The target is a HEAT repeat domain-containing protein from Streptomyces rochei: ERWPDREDAYTTVLDTARNPNTNDDTRDVAVRVLAERWPDREDAYTTVLDTARNPNTNDDTRDVAVQALGEWWSDREDAYTTVLDIARNPNTNDDTRTAAVRALGEQWPDREDTYTTVLDIARNPNAASRGFAMHVLGDRWPDRE

The starting binder is an antibody Fv: VH: EVQLQESGPSLVKPSQTLSLTCSVTGDSADRLLISWIRKFPGNKLEYMGYISRTGVPFYHPSLKSRISITRDTSKNQHYLQLSSVTTEDTATYYCANFPQDYWGEGTLVTVSA VL: DIVLTQSPATLSVTPGDSVSLSCRASQSVRLFLHWYQQKSHESPRLLIKYASMLESGIPSRFSGSGSGTDFTLSINSVETEDFGMYFCQQVGYNPWTFGGGTKLEIK

This is the structural model for those sequences.
């Protein structure tokens, strides 16, 4: 009974996530649902990836996209490098940088670039995310310097 | 379309390790995010953690020192281990996908001397 | 952790009554709140996802509303099969947490 509606549901959610007139809360849900329900669809992945990469995306929506990349596509190299670049970019706002550091620590703890990126943020006395980066450093790499 | 079933011992002694298996069947079973949730006496639910479809676990911080969630993708089985149990770990243990629209039947585990 | 407070703890009603169950979050979870029903000796069943989206196969007498910190599950004209426990869950921020539940019982 629900099988005929799967493709219609997918295209509806995809269009909702992509539509610039969608309100922010609804877009947040659409982005999250794309990852949860259709992680094997390439258009779902590229939509979430593009949402994370676009600095004009609302901060809350960007945070959702960054978390979704880590939770559902941690095996994709361009998902990793996107989140890594967000954490490293000096123009990234503080809330989005914190979300990127969280996703890196949760989903890519074994990557050396994750460690060095989190360490660099923790050592930067001017970084607003410094305290959170120090927490992630102590949590994930307690035996390193 | 997806079915989950917990299995393991119903009685565990304090200080031992609780080990449970979640067997997942159905289409797309090998690509699910699998969560572990427990229900204490008194109807209190606790989200214990998950393992992502790519094999990366997340643990509730209060359990982090004692919990391990792993999987065997060739068998579509997921494993919960909780070490150093006490009577306060007595609960019904469930596995579920995310967003929890498929749940196992649950298995009651009693921790008693 | 985000604490979800459900009220009332117990709600006694006659079939045919309409009821509302409350879930209040200790901080905003935006729309990232789900509602579950659990009957005796059964596993939880997802009713409402993302505050207001009715899950497929759930009767239309169930509806959800709210955002941020205040959420409501409504049952229009309770049926005998509806008695049991109801839980809210926030899925906005790890660790995901559940409310303490509301027991819906026959008067």
């Amino acid at each position: 009974e629900r099988w005929p509606d799967r493709e219609d549901a997918y295209t509806t959610v995809l269009d909702t996530a992509r539509n610039p007139n969608t309100n922010d809360d609804t877009r947040d849900v659409a982005v999250r649902v794309l990852a949860e329900r259709w992680p094997d669809r390439e258009d779902a992945y590229t939509t979430v990836l593009d949402t994370a990469r676009n600095p004009n995306t609302n901060d809350d929506t960007r945070d959702v996209a960054v978390q979704a990349l880590g939770e559902w596509w941690s095996d994709r190299e361009d998902a990793y490098t996107t989140v890594l670049d967000i954490a490293r970019n000096p123009n990234t706002n503080d809330d989005t940088r914190t979300a990127a550091v969280r996703a890196l620590g949760e989903q890519w703890p074994d990557r050396e670039d994750t460690y060095t990126t989190v360490l660099d943020i923790a050592r930067n006395p001017n970084a607003a995310s410094r305290g959170f980066a120090m927490h992630v450093l102590g949590d994930r790499w307690p035996d390193r310097e | 379309e997806v079915q989950l079933q917990e299995s393991g011992p119903s009685l565990v002694k304090p200080s031992q390790t609780l080990s449970l298996t979640c067997s997942v069947t159905g289409d797309s079973a090998d690509r699910l995010l699998i969560s572990w949730i427990r229900k204490f006496p008194g109807n209190k639910l606790e989200y214990m953690g998950y393992i992502s479809r790519t094999g990366v676990p997340f643990y509730h911080p209060s359990l982090k020192s004692r919990i391990s969630i792993t999987r065997d993708t060739s068998k579509n089985q997921h494993y919960l281990q909780l070490s150093s149990v006490t009577t306060e770990d007595t609960a019904t243990y469930y596995c579920a996908n995310f967003p929890q629209d498929y749940w196992g039947e649950g298995t009651l585990v009693t921790v008693s001397a | 952790d985000i604490v979800l407070t459900q009220s009332p703890a117990t709600l006694s009603v006659t079939p045919g009554d309409s009821v509302s169950l409350s879930c209040r979050a200790s901080q905003s979870v935006r729309l990232f709140l789900h509602w579950y029903q659990q009957k005796s000796h059964e596993s939880p069943r997802l009713l409402i996802k993302y505050a207001s989206m009715l899950e497929s196969g759930i009767p239309s007498r169930f509806s959800g509303s709210g955002s941020g910190t205040d959420f409501t599950l409504s049952i229009n004209s309770v049926e005998t099969e509806d008695f049991g426990m109801y839980f809210c869950q926030q899925v906005g921020y790890n660790p995901w947490t559940f409310g303490g539940g509301t027991k819906l019982e026959i008067k």

The site spans several helices and their connecting loops. It is rich in acidic residues such as D28, D40 and D60, mixed with basic R32 and R37 and hydrophobic V29 and W72. Binder residues carry a VH or VL label, unlabelled residues are the target's, and numbering is sequential along each chain. All structures and binding changes here are computed predictions, not measurements.

Q: VH S52 only grazes E71, and VL Y93 has no lasting contact. How would VH S52K/VL Y93R fare against the starting design?

A: Likely worse, so the starting design stays. VH K52 rests against Q107, VL R93 sits near the like-charged R102, and VH R53 loses its hold on W72. Repulsion or a crowded loop could be responsible, but this mutant cannot separate the two substitutions.

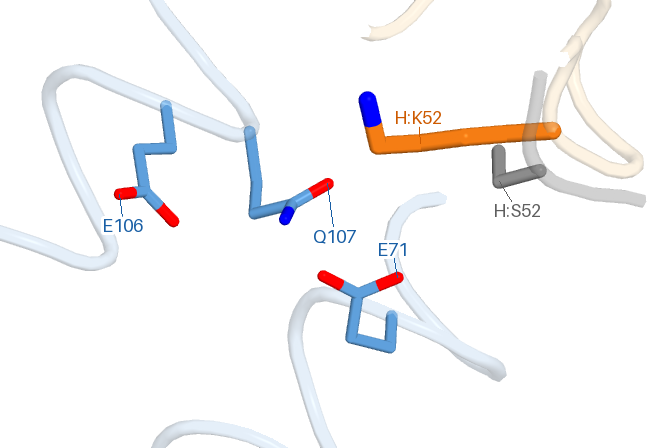
VH S52K, with the old side chain in gray, the new one in orange, and target E71, E106 and Q107 in blue. These views use one predicted model apiece and draw its polar contacts as dashes; a bond that most other predictions lack is treated as absent in the text.

Q: VH F58 lies against E106, and VH F98 against E36 and W72. Does VH F58L/F98W weaken or strengthen the grip?

A: Neither: the predicted grip is essentially unchanged, and the mutant is set aside. VH L58 still touches E106, while VH W98 keeps W72 and trades E36 for E71. Both substitutions seem to exchange one nonpolar contact for a comparable one.

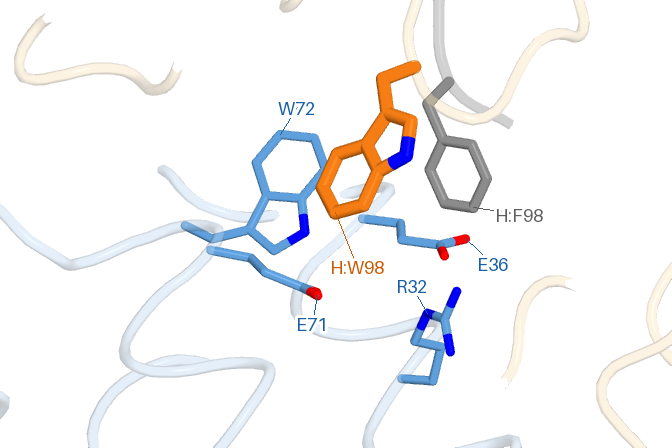
VH F98W with target R32, E36, E71 and W72.

Q: VH D101, in CDR-H3, forms a salt bridge with R37. Does VH D101R weaken binding?

A: Yes, it is predicted to, so the aspartate stays. VH R101 puts a positive charge beside R37, probably turning attraction into repulsion.

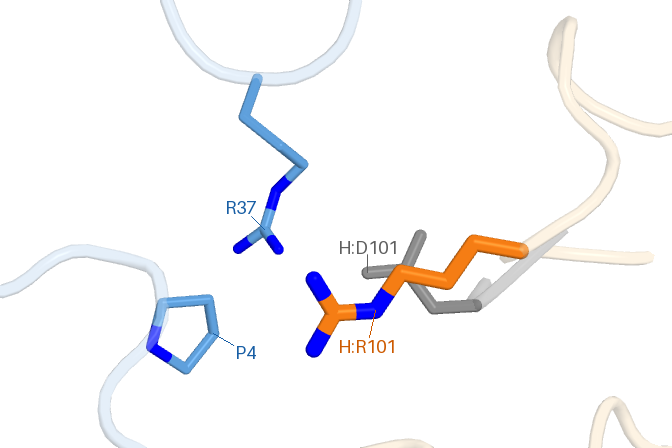
VH D101R beside target P4 and R37.

Q: VH R53, in CDR-H2, touches P39 and W72, pairs with D40 and hydrogen-bonds to the W72 backbone. Does VH R53G help or hurt?

A: Neither, in the model, and it is not kept. Glycine merely brushes E71, but VH R31 takes over the W72 backbone bond and gains a salt bridge with D75, which may compensate.

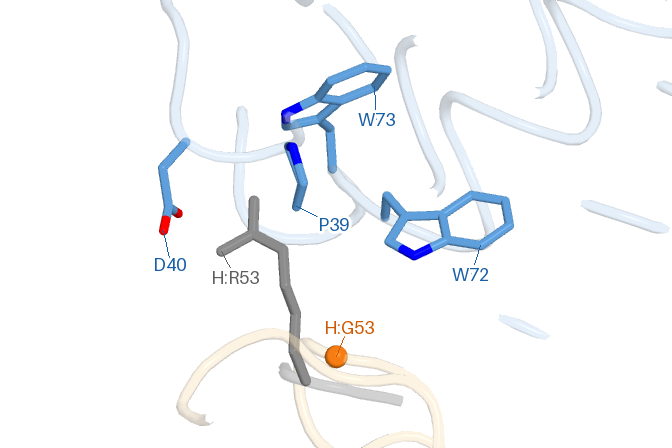
VH R53G with target P39, D40, W72 and W73.

Q: VH R31, in CDR-H1, leans on D40 and forms a salt bridge with it. Can VH R31E out-bind the best design so far?

A: No, it is predicted to fall short and is dropped. VH E31 places one carboxylate near another, D40, so the likely cost is a lost salt bridge plus repulsion.

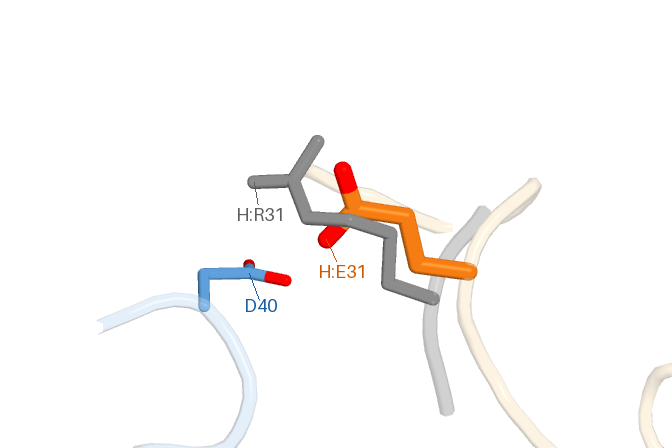
VH R31E next to target D40.

Q: VH L33, in CDR-H1, touches W72, and VH F98, in CDR-H3, touches E36 and W72. Were the binder to carry VH L33I/F98R, how would it fare?

A: Likely far better, and this becomes the best design so far. VH I33 contacts both E71 and W72, and VH R98 forms a salt bridge with E71. Nearby, VH Y50 gains a hydrogen bond to Q107. Giving E71 a charged partner, which tryptophan could not supply, is a plausible reason, although neither substitution is tested alone.

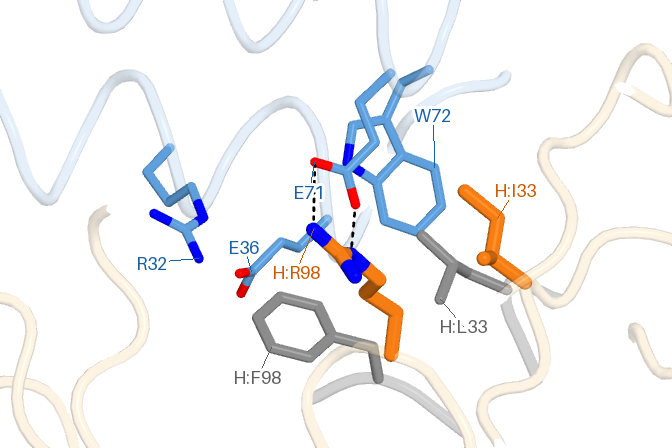
VH L33I/F98R with target R32, E36, E71 and W72.

Q: Framework residue VL K49 sits near R37, another positive charge. Does VL K49H loosen or tighten the grip?

A: Neither: modelled binding is about the same, so the lysine stays. VL H49 hardly reaches R37, suggesting that the original repulsion costs little.

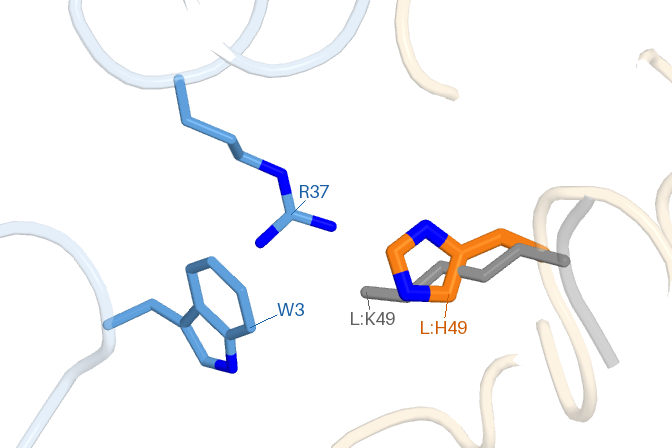
VL K49H near target W3 and R37.

Q: VL Y93, in CDR-L3, still has no steady partner. Does VL Y93R on its own weaken binding?

A: No, it strengthens predicted binding and joins the best design so far. VL R93 forms a salt bridge with D63 and lies against R102, the attraction apparently outweighing the like charge. That bridge is absent from the earlier VH S52K/VL Y93R mutant, whose setback may reflect VH S52K or the lack of VH L33I/F98R.

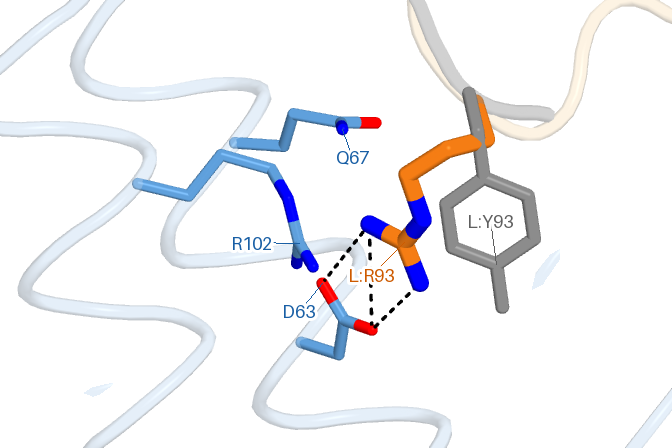
VL Y93R with target D63, Q67 and R102.

Q: VH Y50 hydrogen-bonds to E71 and Q107, while VH R53 touches P39 and W72 and pairs with D40. Does VH Y50A/R53H help or hurt?

A: It hurts in the prediction and is discarded. VH A50 loses touch with the target, and VH H53 contacts W72 and its backbone but not D40. Since VH position 53 tolerated glycine earlier, the missing tyrosine is the likelier cause, though it is not isolated.

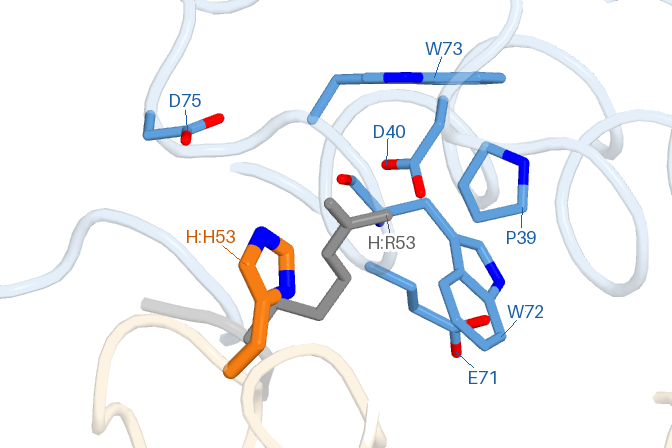
VH R53H among target P39, D40, E71 and W72.

Q: VL Y50 covers V29, R32 and V33 and hydrogen-bonds to E36, while VH R53 contacts P39, D40 and W72. Can VH R53S/VL Y50F out-bind the best design so far?

A: No, the model gives a tie, and neither substitution is kept. VL F50 preserves the packing without the hydrogen bond, and VH S53 makes no stable contact. Both the tyrosine hydroxyl and the arginine look dispensable.

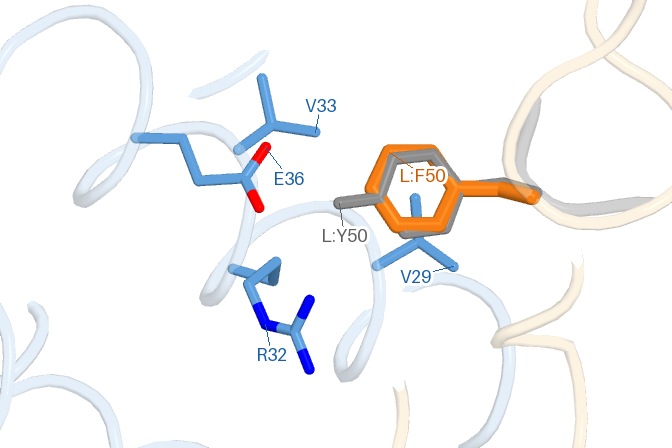
VL Y50F with target V29, R32, V33 and E36.

Q: VH T54, in CDR-H2, hydrogen-bonds to S74 and rests against S74 and D75. How would the binder fare with VH T54S?

A: Likely on par with the best design so far, which stands. Serine keeps the hydrogen bond but loses the packing, so threonine's methyl group appears to add little.

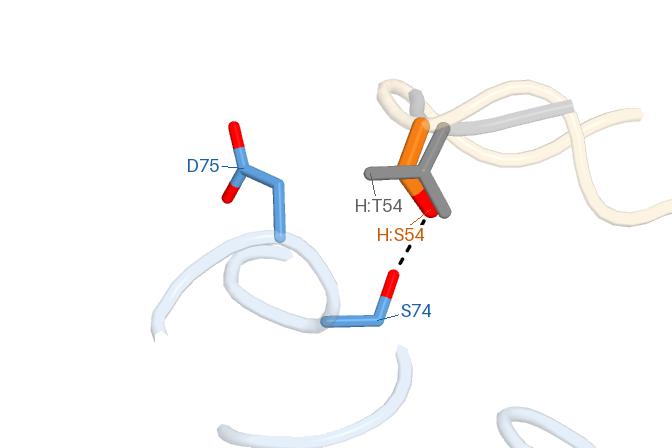
VH T54S beside target S74 and D75.

Q: VL K49 lies near R37, and VL Y50 contacts V29, R32, V33 and E36. Does VL K49E/Y50Q weaken or strengthen the grip?

A: Neither: the computed grip is much the same, and the pair is left out. VL E49 forms a salt bridge with R37 but also approaches the acidic E36. VL Q50 retains only V29, and VL R93 loses its bridge to D63. Gains and losses may simply cancel.

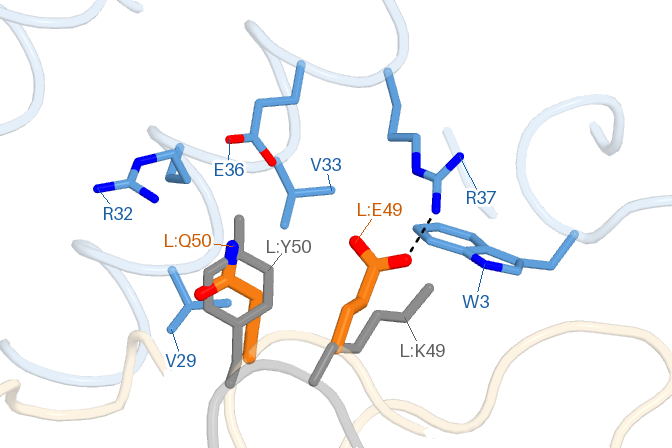
VL K49E/Y50Q with target W3, V29, R32, V33, E36 and R37.

Q: VH T54 contacts S74 and D75, and VL G92, in CDR-L3, just skims R32. Does VH T54I/VL G92L weaken binding?

A: No, it is predicted to strengthen it, making this the best design so far. VH I54 sits against S74 and D75 without the hydrogen bond, and VL L92 only brushes R32 and Q67. Elsewhere, VL R30 gains a salt bridge with D63 and VL N94 a hydrogen bond to E71, while VH D101 loses its bridge to R37. The substituted residues' own contacts do not explain the gain, which may come from a shift in the overall fit.

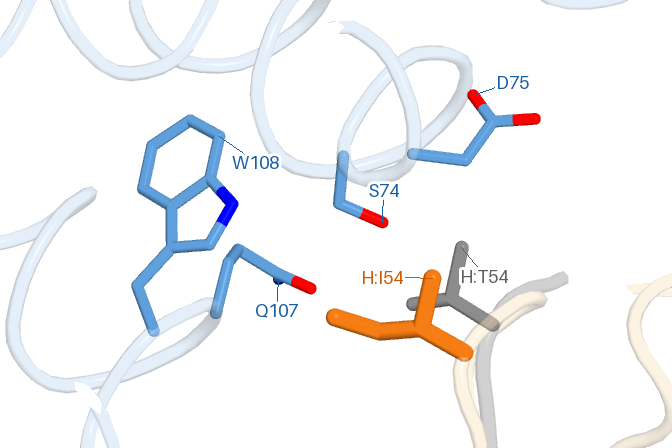
VH T54I with target S74, D75, Q107 and W108.

Q: VL W96, in CDR-L3, makes only glancing contact with R32. Does VL W96G help or hurt?

A: Neither, by the prediction, so the tryptophan stays. Glycine has no lasting contact, and VH Y50 loses its hydrogen bond to E71. The large ring seems to contribute little directly to the interface.

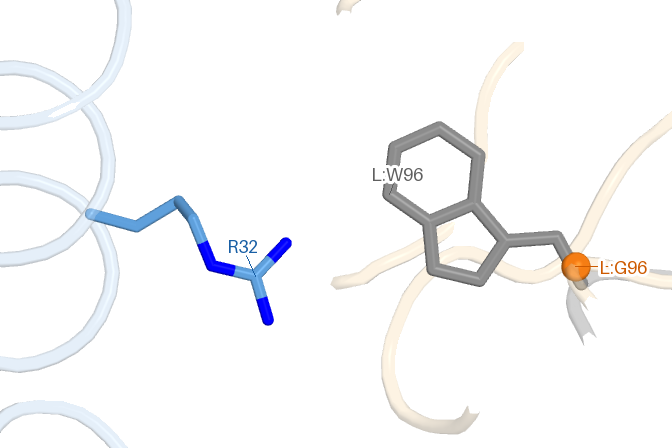
VL W96G near target R32.

The best design overall carries VH L33I/T54I/F98R and VL G92L/Y93R. It is predicted to bind far better than the start, with a confidently modelled interface: VH: EVQLQESGPSLVKPSQTLSLTCSVTGDSADRLIISWIRKFPGNKLEYMGYISRIGVPFYHPSLKSRISITRDTSKNQHYLQLSSVTTEDTATYYCANRPQDYWGEGTLVTVSA VL: DIVLTQSPATLSVTPGDSVSLSCRASQSVRLFLHWYQQKSHESPRLLIKYASMLESGIPSRFSGSGSGTDFTLSINSVETEDFGMYFCQQVLRNPWTFGGGTKLEIK

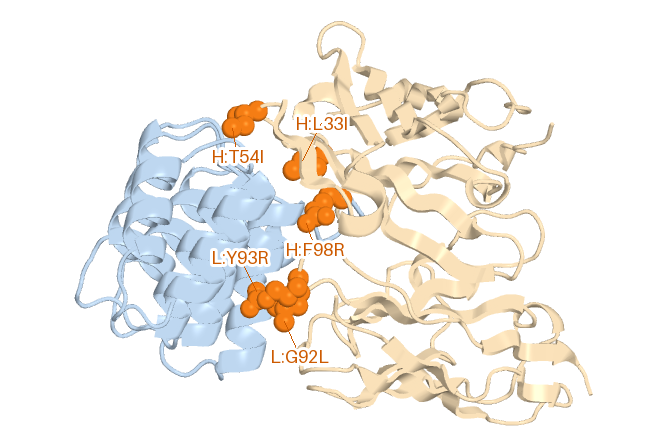
The final complex, with the target in pale blue, the binder in pale orange, and side chains that differ from the start as orange spheres.

So what does this target want? The predictions favor positive side chains facing its acidic residues: VH R31 at D40, VH R98 at E71, VL R93 at D63, and the unvaried VL R30 at D28, D60 and D63. Around these, they favor aliphatic packing from VH I33 on W72 and VH I54 on S74 and D75, a hydrogen-bonding VH Y50, and VL L92, though each is tested only in a pair. A ring at VL position 50 covers V29, R32 and V33 and does not appear to need its hydroxyl.

VH position 53 and VL positions 49 and 96 look tolerant. The predictions argue against an acid at VH position 31, arginine at VH position 101 and, less certainly, lysine at VH position 52 or trimming VH Y50 to alanine. Added positive charge seems to pay off where it finds an acidic partner.